# Fitting a minibinder to a YchJ-like protein

A binder that lies across strands, loops and a helix has to satisfy several kinds of chemistry at once, covering nonpolar side chains while finding partners for the charges and backbone groups among them. The YchJ-like middle NTF2-like domain-containing protein of *Thiopseudomonas alkaliphila* posed this problem to a 69-residue helical minibinder. All structures and binding outcomes described here were predicted by computer, not measured.

Target sequence: MKSALCVCGSGQAAQQCCLPLHQGQWAETPEQLMRSRYAAFVEQQIDYLVNTTHPAQQHGLDLPAIWQWSQRSQWQGLEVLHWDYLNPEQTLATVSFIARWAESGVAQQHQECSMFIRRADQRWYFLDPTVQVKTKRNEPCPCLSGKKIKQCCLRELALQKQ

Starting binder: MSLKELLRRLFRIFRKELEEGGEFSPEFKEALQEVIRFIKEQEGMSEEEKRQKIRKIFLFFFIYYLENQ

Predicted starting complex, target first:
Amino acid sequence: MKSALCVCGSGQAAQQCCLPLHQGQWAETPEQLMRSRYAAFVEQQIDYLVNTTHPAQQHGLDLPAIWQWSQRSQWQGLEVLHWDYLNPEQTLATVSFIARWAESGVAQQHQECSMFIRRADQRWYFLDPTVQVKTKRNEPCPCLSGKKIKQCCLRELALQKQ
Amino acid sequence: MSLKELLRRLFRIFRKELEEGGEFSPEFKEALQEVIRFIKEQEGMSEEEKRQKIRKIFLFFFIYYLENQ
């Protein structure tokens, strides 16, 4: 037996790690989802990246940019630092990691704390902070003040310094 | 408290008040400000990194709100 180790850095063979997820199984933990998305970038599994992004954000993904990034990067590894559930129901989570790659021979790294939600279908989804959420126009703001979504009070409170 | 513990507390309050409706309480607003203050007080993090972390938390609660409509 000569199984290749998974590119996600788990130490497991790909057939026992990310490959089944790319072939239709779903991640059972946020860590597994994070690792499988990294592996999808390495192996240019673009449909997987789309399908594991929260449905409210899928329409806003820049697929050509994702493909070009995946293709031109010389991926050098993933290090998962830690991850946590944020609620007792285990439907909200964060995963902190470092990704490393090279572009044109220049080493790069990116440390991030990514956020994940498990939906009613029991599947974990990535929340992309760079993509606008699809909402109905004029939908009320979650602060319940009567403001519209575009005037979200939570954002104002989060940005105030005083 | 750790950031994780502060976020768990904030989420619990958020969920409860979302189910009850109405305007977010002073309790929620104080819990949110406590998270923001914790992030702003971190050493070794740039101002842009702090703003990005706050934006990610905001996105998280916003999408949670949409899931529970």
């Amino acid at each position: 037996m000569k199984s290749a180790l998974c590119v996600c850095g788990s130490g497991q063979a790909a057939q026992q790690c990310c490959l089944p997820l790319h072939q239709g199984q779903w991640a059972e933990t946020p860590e597994q989802l994070m690792r499988s998305r990294y592996a999808a970038f390495v192996e240019q599994q673009i449909d997987y990246l789309v399908n594991t992004t929260h449905p409210a954000q899928q329409h806003g993904l820049d697929l050509p940019a994702i493909w070009q990034w995946s293709q031109r990067s010389q991926w050098q590894g993933l290090e998962v630092l830690h991850w946590d559930y944020l609620n007792p129901e285990q439907t909200l989570a964060t995963v902190s990691f470092i990704a490393r790659w090279a572009e044109s021979g220049v080493a790069q790294q990116h440390q991030e704390c990514s956020m994940f939600i498990r939906r009613a279908d029991q599947r974990w989804y990535f929340l992309d902070p760079t993509v606008q959420v699809k909402t109905k126009r004029n939908e009320p703001c979650p602060c319940l003040s009567g403001k519209k979504i575009k005037q979200c009070c939570l954002r104002e409170l989060a940005l105030q310094k005083q | 408290m750790s950031l994780k513990e502060l976020l768990r507390r904030l989420f619990r309050i958020f969920r409860k008040e979302l189910e009850e409706g109405g305007e977010f309480s002073p309790e929620f607003k104080e819990a949110l400000q406590e998270v923001i203050r914790f992030i702003k007080e971190q050493e070794g993090m740039s101002e842009e990194e702090k703003r990005q972390k706050i934006r990610k938390i905001f996105l998280f609660f916003f999408i949670y709100y949409l899931e529970n409509q």

In the starting model, the binder's third helix supplied most of the contacts. Its Leu59, Phe60, Phe62 and Ile63 covered a largely nonpolar stretch of the target that included Leu92, Met115, Leu127, Val133 and Pro142. Binder Lys56 and Glu67 formed salt bridges with target Glu112 and Arg119, while the first helix reached the target from Asp84 to Leu92.

Each variant was made from the running best, initially the starting binder, and compared with it. Mutations were carried forward only when the variant gave a predicted gain.

## 1. Leu66Val

Leu66Val brought a predicted loss. Near the end of the binder's third helix, leucine had rested against target Thr135; with valine, the complex could not be modelled reliably. Valine has less reach, and its branch next to the backbone suits a helix poorly, so either property may have contributed.

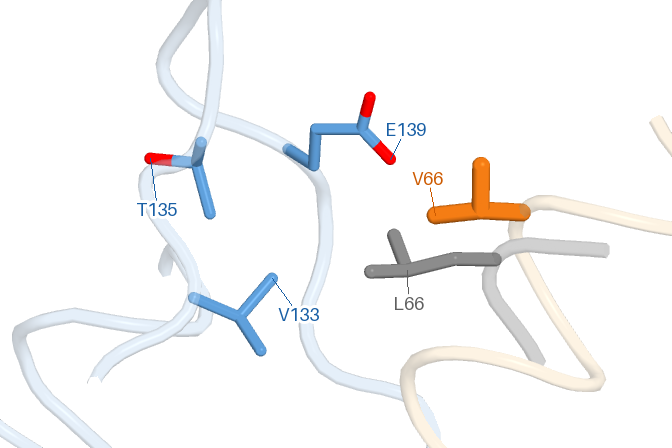
Leu66Val near target Val133, Thr135 and Glu139, with the old side chain in gray, the new one in orange and target residues in blue. Dashes in these pictures mark polar contacts in a single prediction; a bond that most other predictions lack is treated as absent in the text.

## 2. Lys53Gln

A predicted gain followed Lys53Gln, and this variant became the running best. The lysine, in the third helix, had made no persistent contact, whereas glutamine lightly touched target Cys113 and Met115. A neutral amide is probably easier to accommodate beside this strand than a charged amine without a partner, although such faint contacts explain little by themselves.

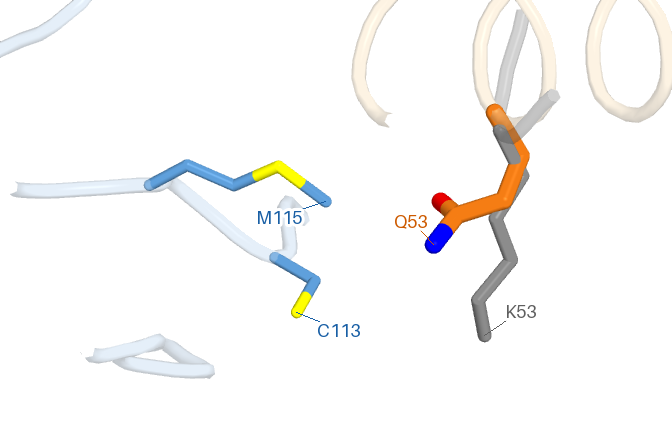
Lys53Gln beside target Cys113 and Met115.

## 3. Phe62Trp

Phe62Trp left predicted binding essentially unchanged. Both rings packed from the third helix against target Val133, Thr135, Pro142 and Ile149. This patch of loops apparently had room for the larger indole but offered it no new partner, and phenylalanine was retained.

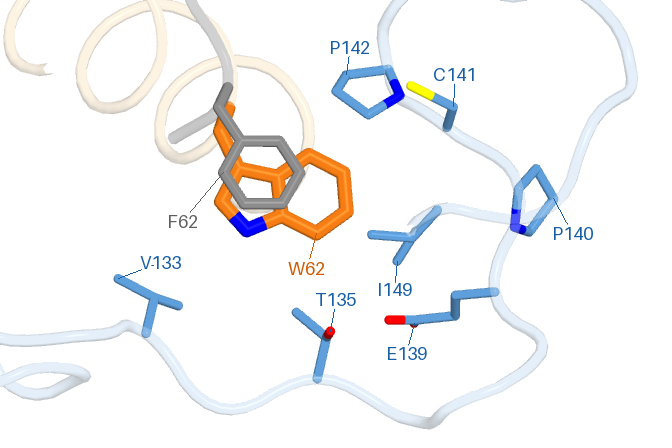
Phe62Trp among target Val133, Thr135, Pro142, Ile149 and their neighbors.

## 4. Phe24Ile and Ile63Thr

Together, Phe24Ile and Ile63Thr caused a large predicted loss. Phe24, in a binder loop, had covered target Cys143 and Leu144, while Ile63 had packed against target His54, Gln57, Leu127 and Val133. The variant had no dependable binding geometry. Removing an aromatic face and placing a hydroxyl beside nonpolar side chains were both plausible costs, but their effects could not be separated.

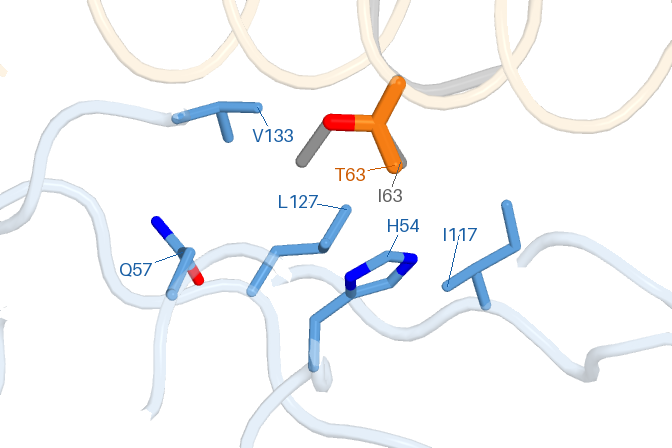
Ile63Thr with target His54, Gln57, Ile117, Leu127 and Val133.

## 5. Phe11Ile and Glu67Ala

The combination of Phe11Ile and Glu67Ala produced a large predicted loss. Phe11, in the first helix, had lain against target Asn87 and Leu92. Binder Glu67 had hydrogen-bonded to target His54 and paired with Arg119, neither of which an alanine side chain can do. The variant's placement was uncertain, and either mutation or both could have been responsible.

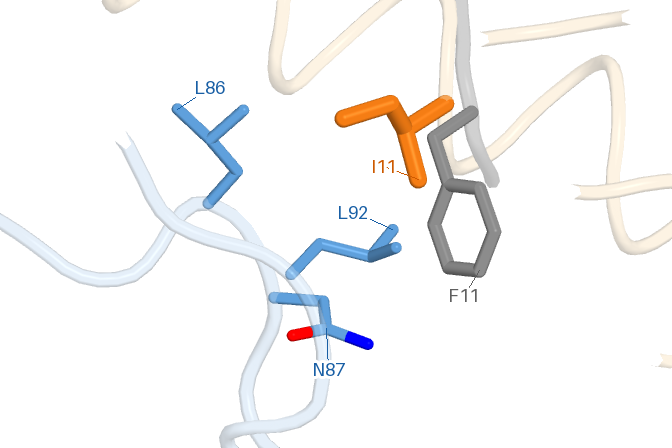
Phe11Ile near target Leu86, Asn87 and Leu92.

## 6. Lys56Gln and Ile63Val

Lys56Gln with Ile63Val yielded a predicted gain, and both entered the running best. At position 56, a hydrogen bond replaced the salt bridge to target Glu112, while packing on Met115 and Pro129 persisted. The smaller Val63 kept target His54 and Leu127, lost Gln57 and Val133, and reached Ile117.

The binder also shifted. Its Gln52 now hydrogen-bonded to target Glu112 and packed on Pro129, and its Gln53 bonded to the backbone of target Cys113, although Phe24 left target Leu144. The new polar contacts along the strand may have accounted for the gain, which could not be assigned to either mutation alone.

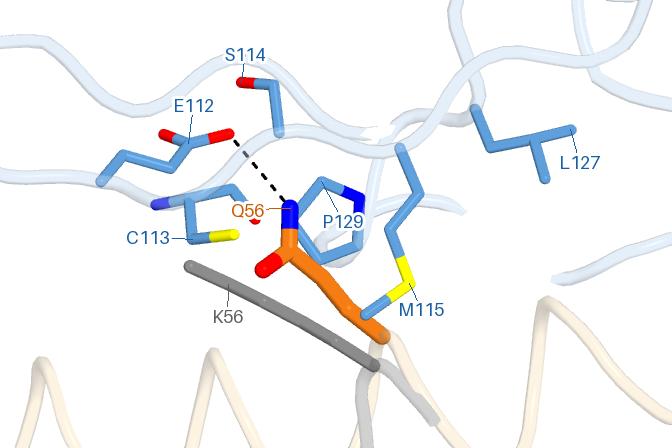
Lys56Gln with target Glu112, Met115, Pro129 and surrounding residues.

## 7. Leu59Val

With Leu59Val came a predicted gain, making this variant the running best. Leucine had packed on target Gln57 and Leu127; valine only grazed these and target Asp128, Pro129, Val131 and Val133. Elsewhere, binder Gln52 gained a hydrogen bond to target His110, and Val63 met target Val133. The shorter side chain may have let the helix settle more comfortably, to the benefit of its neighbors.

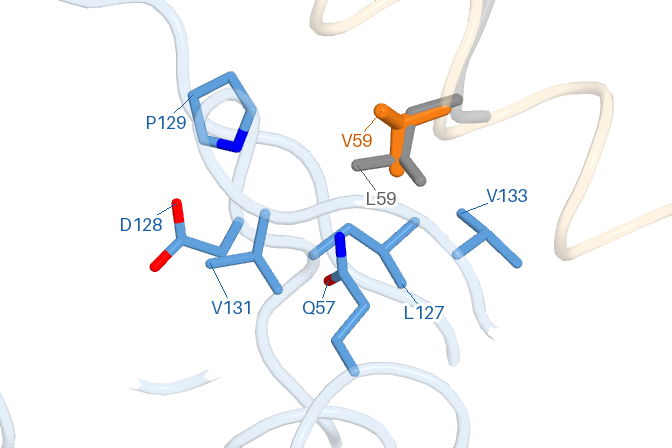
Leu59Val facing target Gln57, Leu127, Asp128, Pro129, Val131 and Val133.

## 8. Leu66Gln

Leu66Gln made no appreciable predicted difference. By this stage leucine only skimmed the target around Val133 to Thr135, Glu139 and Ile149. Glutamine hydrogen-bonded to the backbone of target Lys134, but binder Ile57 and Phe60 lost their respective contacts with target Met115 and Leu86. A bond at the rim may be worth little when water can supply an equivalent.

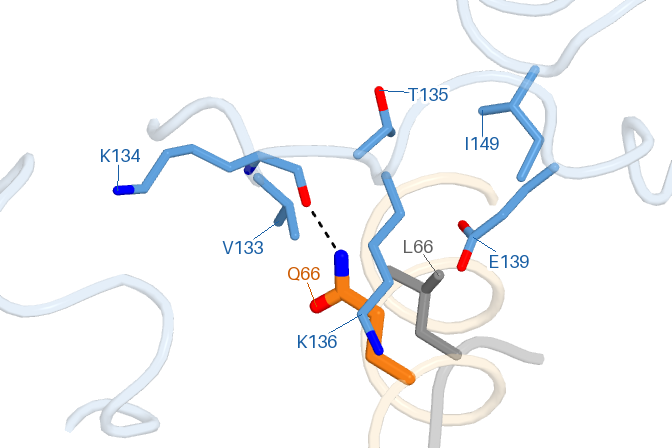
Leu66Gln beside target Lys134, Thr135 and nearby loop residues.

## 9. Arg15Leu and Val63Pro

A large predicted loss accompanied Arg15Leu and Val63Pro. Binder Arg15 had formed a salt bridge with target Glu89, and Val63 had packed on target His54, Leu127 and Val133. No trustworthy arrangement emerged for the variant. Leucine cannot pair with a carboxylate, and proline lacks the backbone NH that continues a helix, so both mutations were plausible causes.

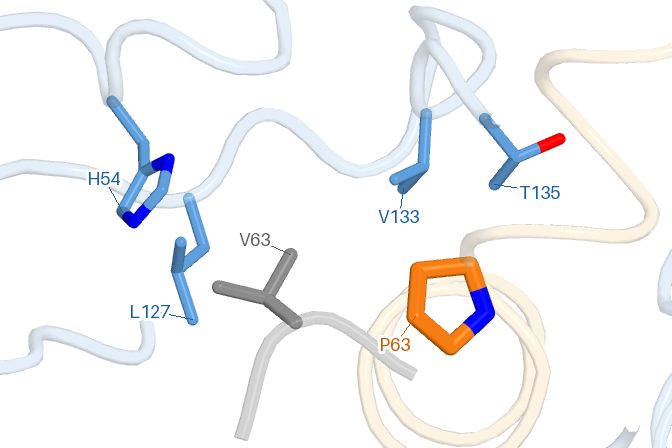
Val63Pro, laid onto the earlier design's pose, with target His54, Leu127, Val133 and Thr135.

## 10. Gln56Met

The prediction for Gln56Met was about level with the running best. Methionine gave up the hydrogen bond to target Glu112 but packed against that residue, Ser114, Met115 and Pro129. Binder Phe60 and Val63 also reached target Ile117. The hydrogen bond thus seemed replaceable by packing from another long, neutral side chain.

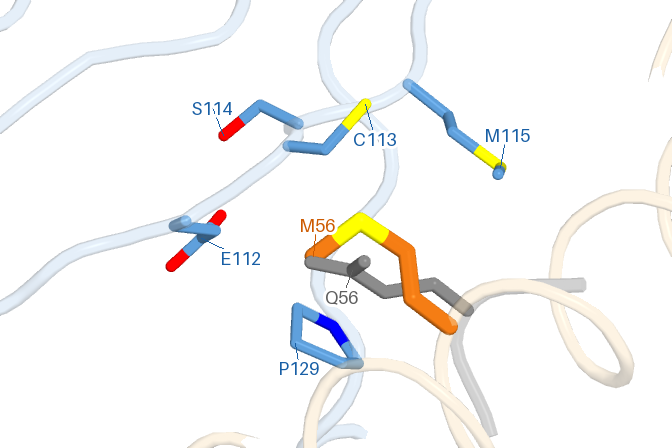
Gln56Met against target Glu112, Ser114, Met115 and Pro129.

## 11. Phe11Met

Neither a predicted gain nor a loss resulted from Phe11Met. The phenylalanine now only brushed target Leu86 and Leu92, and methionine packed on Leu92, with binder Phe60 and Val63 again reaching target Ile117. An aromatic ring appeared dispensable here, although this did not establish whether isoleucine had been harmless in variant 5.

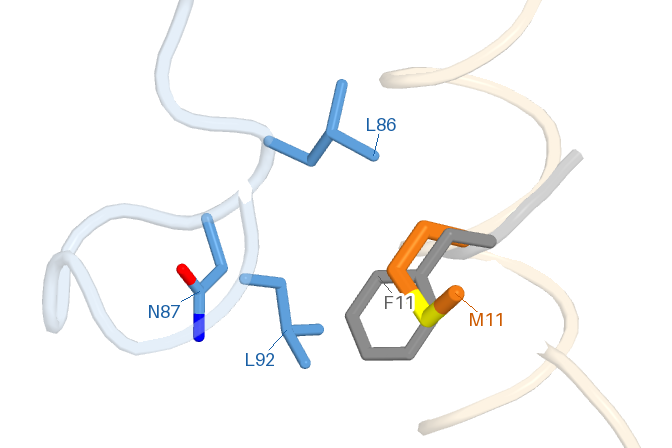
Phe11Met near target Leu86, Asn87 and Leu92.

## 12. Ile57Lys

Ile57Lys led to a large predicted loss. Binder Ile57 had packed on target Met115; lysine kept that contact and added a hydrogen bond to the backbone of target Cys113. Around it, however, binder Leu7 left Met115, Gln52 lost target His110, and Glu49 exchanged its bond to the target Gln111 backbone for one to His110. A charge beside the methionine probably cost more than the new bond repaid, and may have unsettled the neighboring contacts.

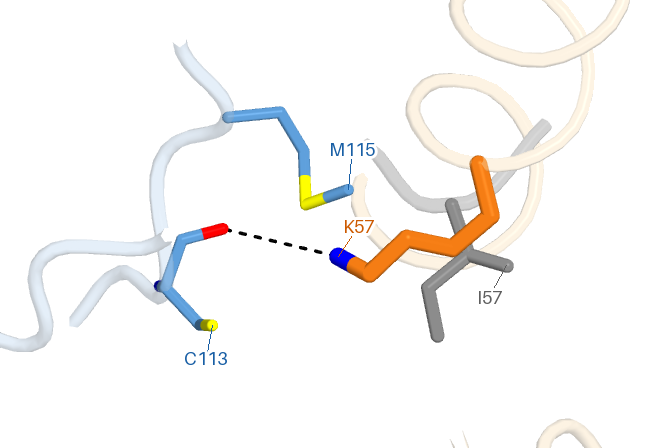
Ile57Lys beside target Cys113 and Met115.

## 13. Val63Trp

For Val63Trp, the result was a large predicted loss. Tryptophan retained valine's contacts with target His54, Leu127 and Val133 and added target Ala56 and Gln57. Binder Arg8 gained a salt bridge to target Asp84, but Gln52 lost its bonds to target His110 and Glu112, and Leu7 left target Leu86. The bulky ring likely acted as a wedge, enlarging its own contact while disturbing distant ones.

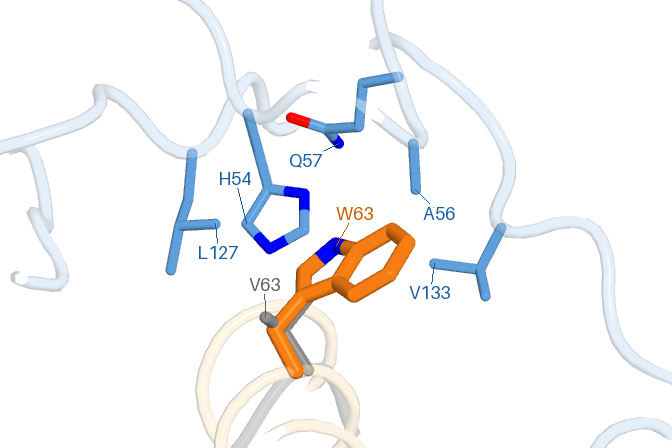
Val63Trp among target His54, Ala56, Gln57, Leu127 and Val133.

## 14. Gln52Met

Predicted binding held steady with Gln52Met. Early in the third helix, glutamine had hydrogen-bonded to target His110 and Glu112 and packed on Pro129. Methionine surrendered the bonds and lay against Pro129 and Thr130. Nonpolar contact apparently compensated, which suggested that losing the Gln52 bonds was not the whole explanation for variants 12 and 13.

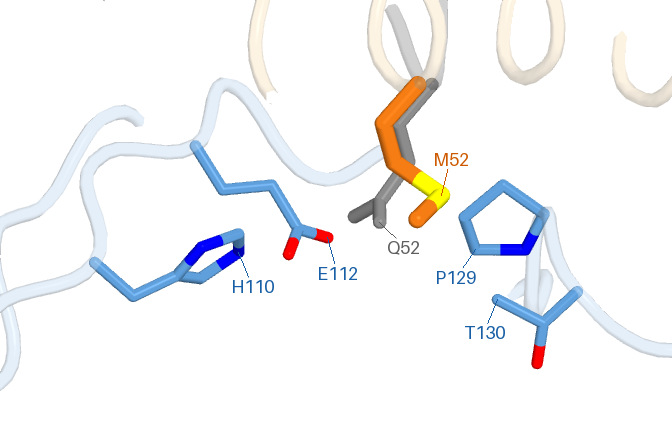
Gln52Met with target His110, Glu112, Pro129 and Thr130.

## 15. Val59Ala

Val59Ala gave a predicted loss. Of valine's light contacts, alanine kept only those with target Gln57 and Val133, leaving the stretch from Leu127 to Val131. New bonds from binder Lys40 and Gln56 to the target backbone at Lys161 and Met115 did not compensate. Taken with variant 7, this suggested an optimum size, with leucine crowding the space and alanine underfilling it.

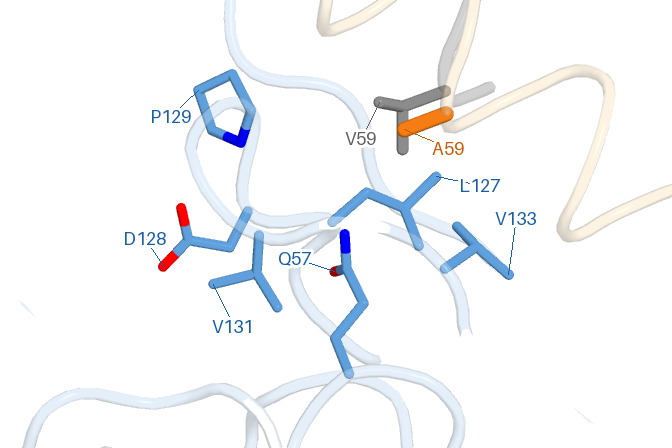
Val59Ala facing target Gln57, Val133 and the loop from Leu127 to Val131.

## 16. Tyr64Met

Tyr64Met was neutral in the prediction. Either side chain packed from the third helix onto target Leu92, and binder Val63 additionally touched target Ile117 in the variant. The leucine seemed to need only a nonpolar neighbor, with no particular use for the ring or its hydroxyl.

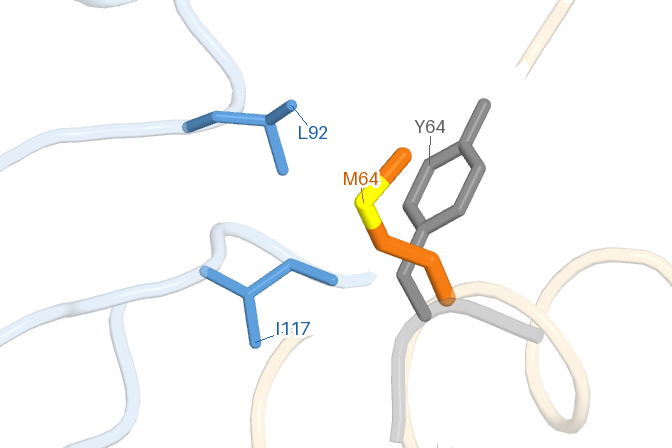
Tyr64Met beside target Leu92 and Ile117.

## 17. Phe58Asn and Val63Ala

Combining Phe58Asn with Val63Ala changed predicted binding very little. Phe58 had packed on Ala158 in a target helix, whereas asparagine lightly touched Cys153, Leu154 and Ala158. Ala63 kept only target Leu127. Binder Leu66 and Glu67 picked up target Val133 and Ile117, respectively, while Ile57 left target Met115. Neighbors may have made up for the lost bulk, though opposing effects of the two mutations could not be excluded.

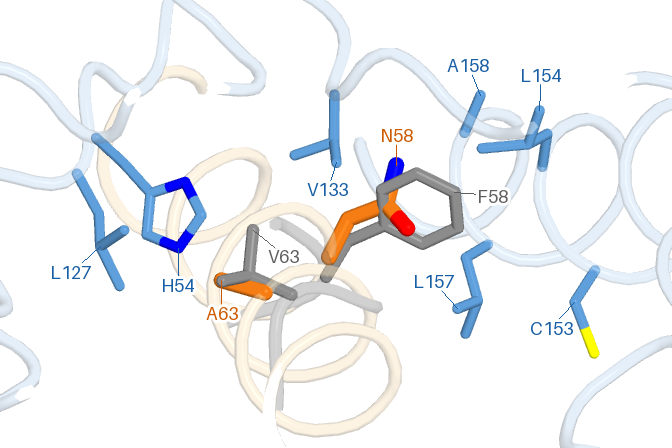
Val63Ala and Phe58Asn with target His54, Leu127, Val133, Cys153, Leu154, Leu157 and Ala158.

## 18. Leu66Tyr

Leu66Tyr showed no meaningful predicted change. Tyrosine packed on target Thr135, which leucine had only grazed. Binder Val63 gained target Ile117, and Ile57 lost target Met115. This rim position therefore accepted leucine, glutamine and tyrosine alike. The earlier loss with valine might have reflected its short, branched shape or the different starting pose.

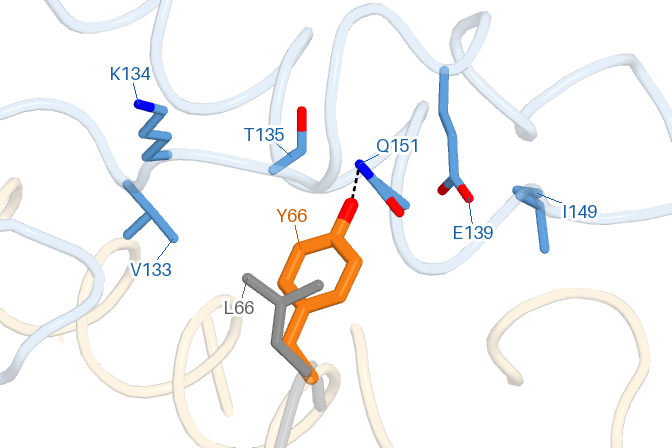
Leu66Tyr near target Val133, Lys134, Thr135, Glu139, Ile149 and Gln151.

## The final design

Variant 7 was the best overall. It carried Lys53Gln, Lys56Gln, Leu59Val and Ile63Val, all in the third helix, and showed a large predicted gain over the starting binder, with a confidently modelled interface.

Final binder: MSLKELLRRLFRIFRKELEEGGEFSPEFKEALQEVIRFIKEQEGMSEEEKRQQIRQIFVFFFVYYLENQ

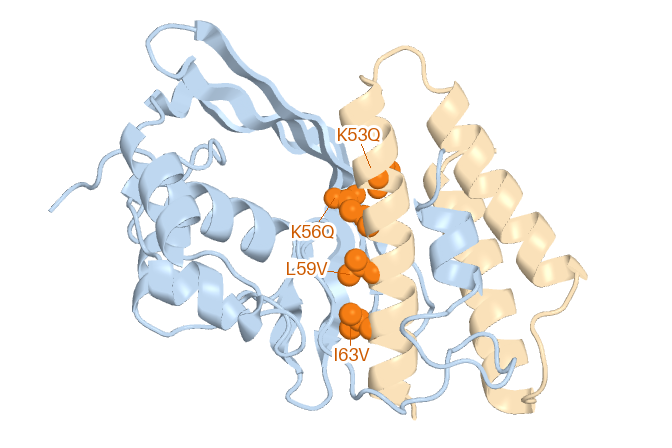
The final complex, with the target in pale blue, the binder in pale orange and the side chains that differ from the start as orange spheres.

## What this target wants from a binder

The predictions favored a nonpolar helical face with carefully limited bulk. Binder Phe60, never mutated, covered target Leu86, Leu92, Met115 and Leu127, and an aromatic residue at 62 lay against target Pro142. Between them, compact side chains were favored: valine over both leucine and alanine at 59, and valine over tryptophan at 63. Position 57 did better with isoleucine than lysine against target Met115.

Along the target strand from His110 to Met115, the favored binder side chains were uncharged. Glutamine at 53 reached the Cys113 backbone, while glutamine or methionine served at 52 and 56. Binder positions 11 and 64 also accepted methionine, and 66 tolerated several longer side chains.

Toward the edges, the final model paired binder Lys4, Arg15 and Glu67 with target Asp84, Glu89 and Arg119, and placed binder Phe24 on target Pro142 and Cys143. Arg15, Phe24 and Glu67 seem worth preserving, although each was replaced only alongside another mutation. The same caveat applies to avoiding threonine or proline at 63. Most directly, the predictions argued against lysine at 57, tryptophan at 63, alanine at 59 and, in the starting binder, valine at 66.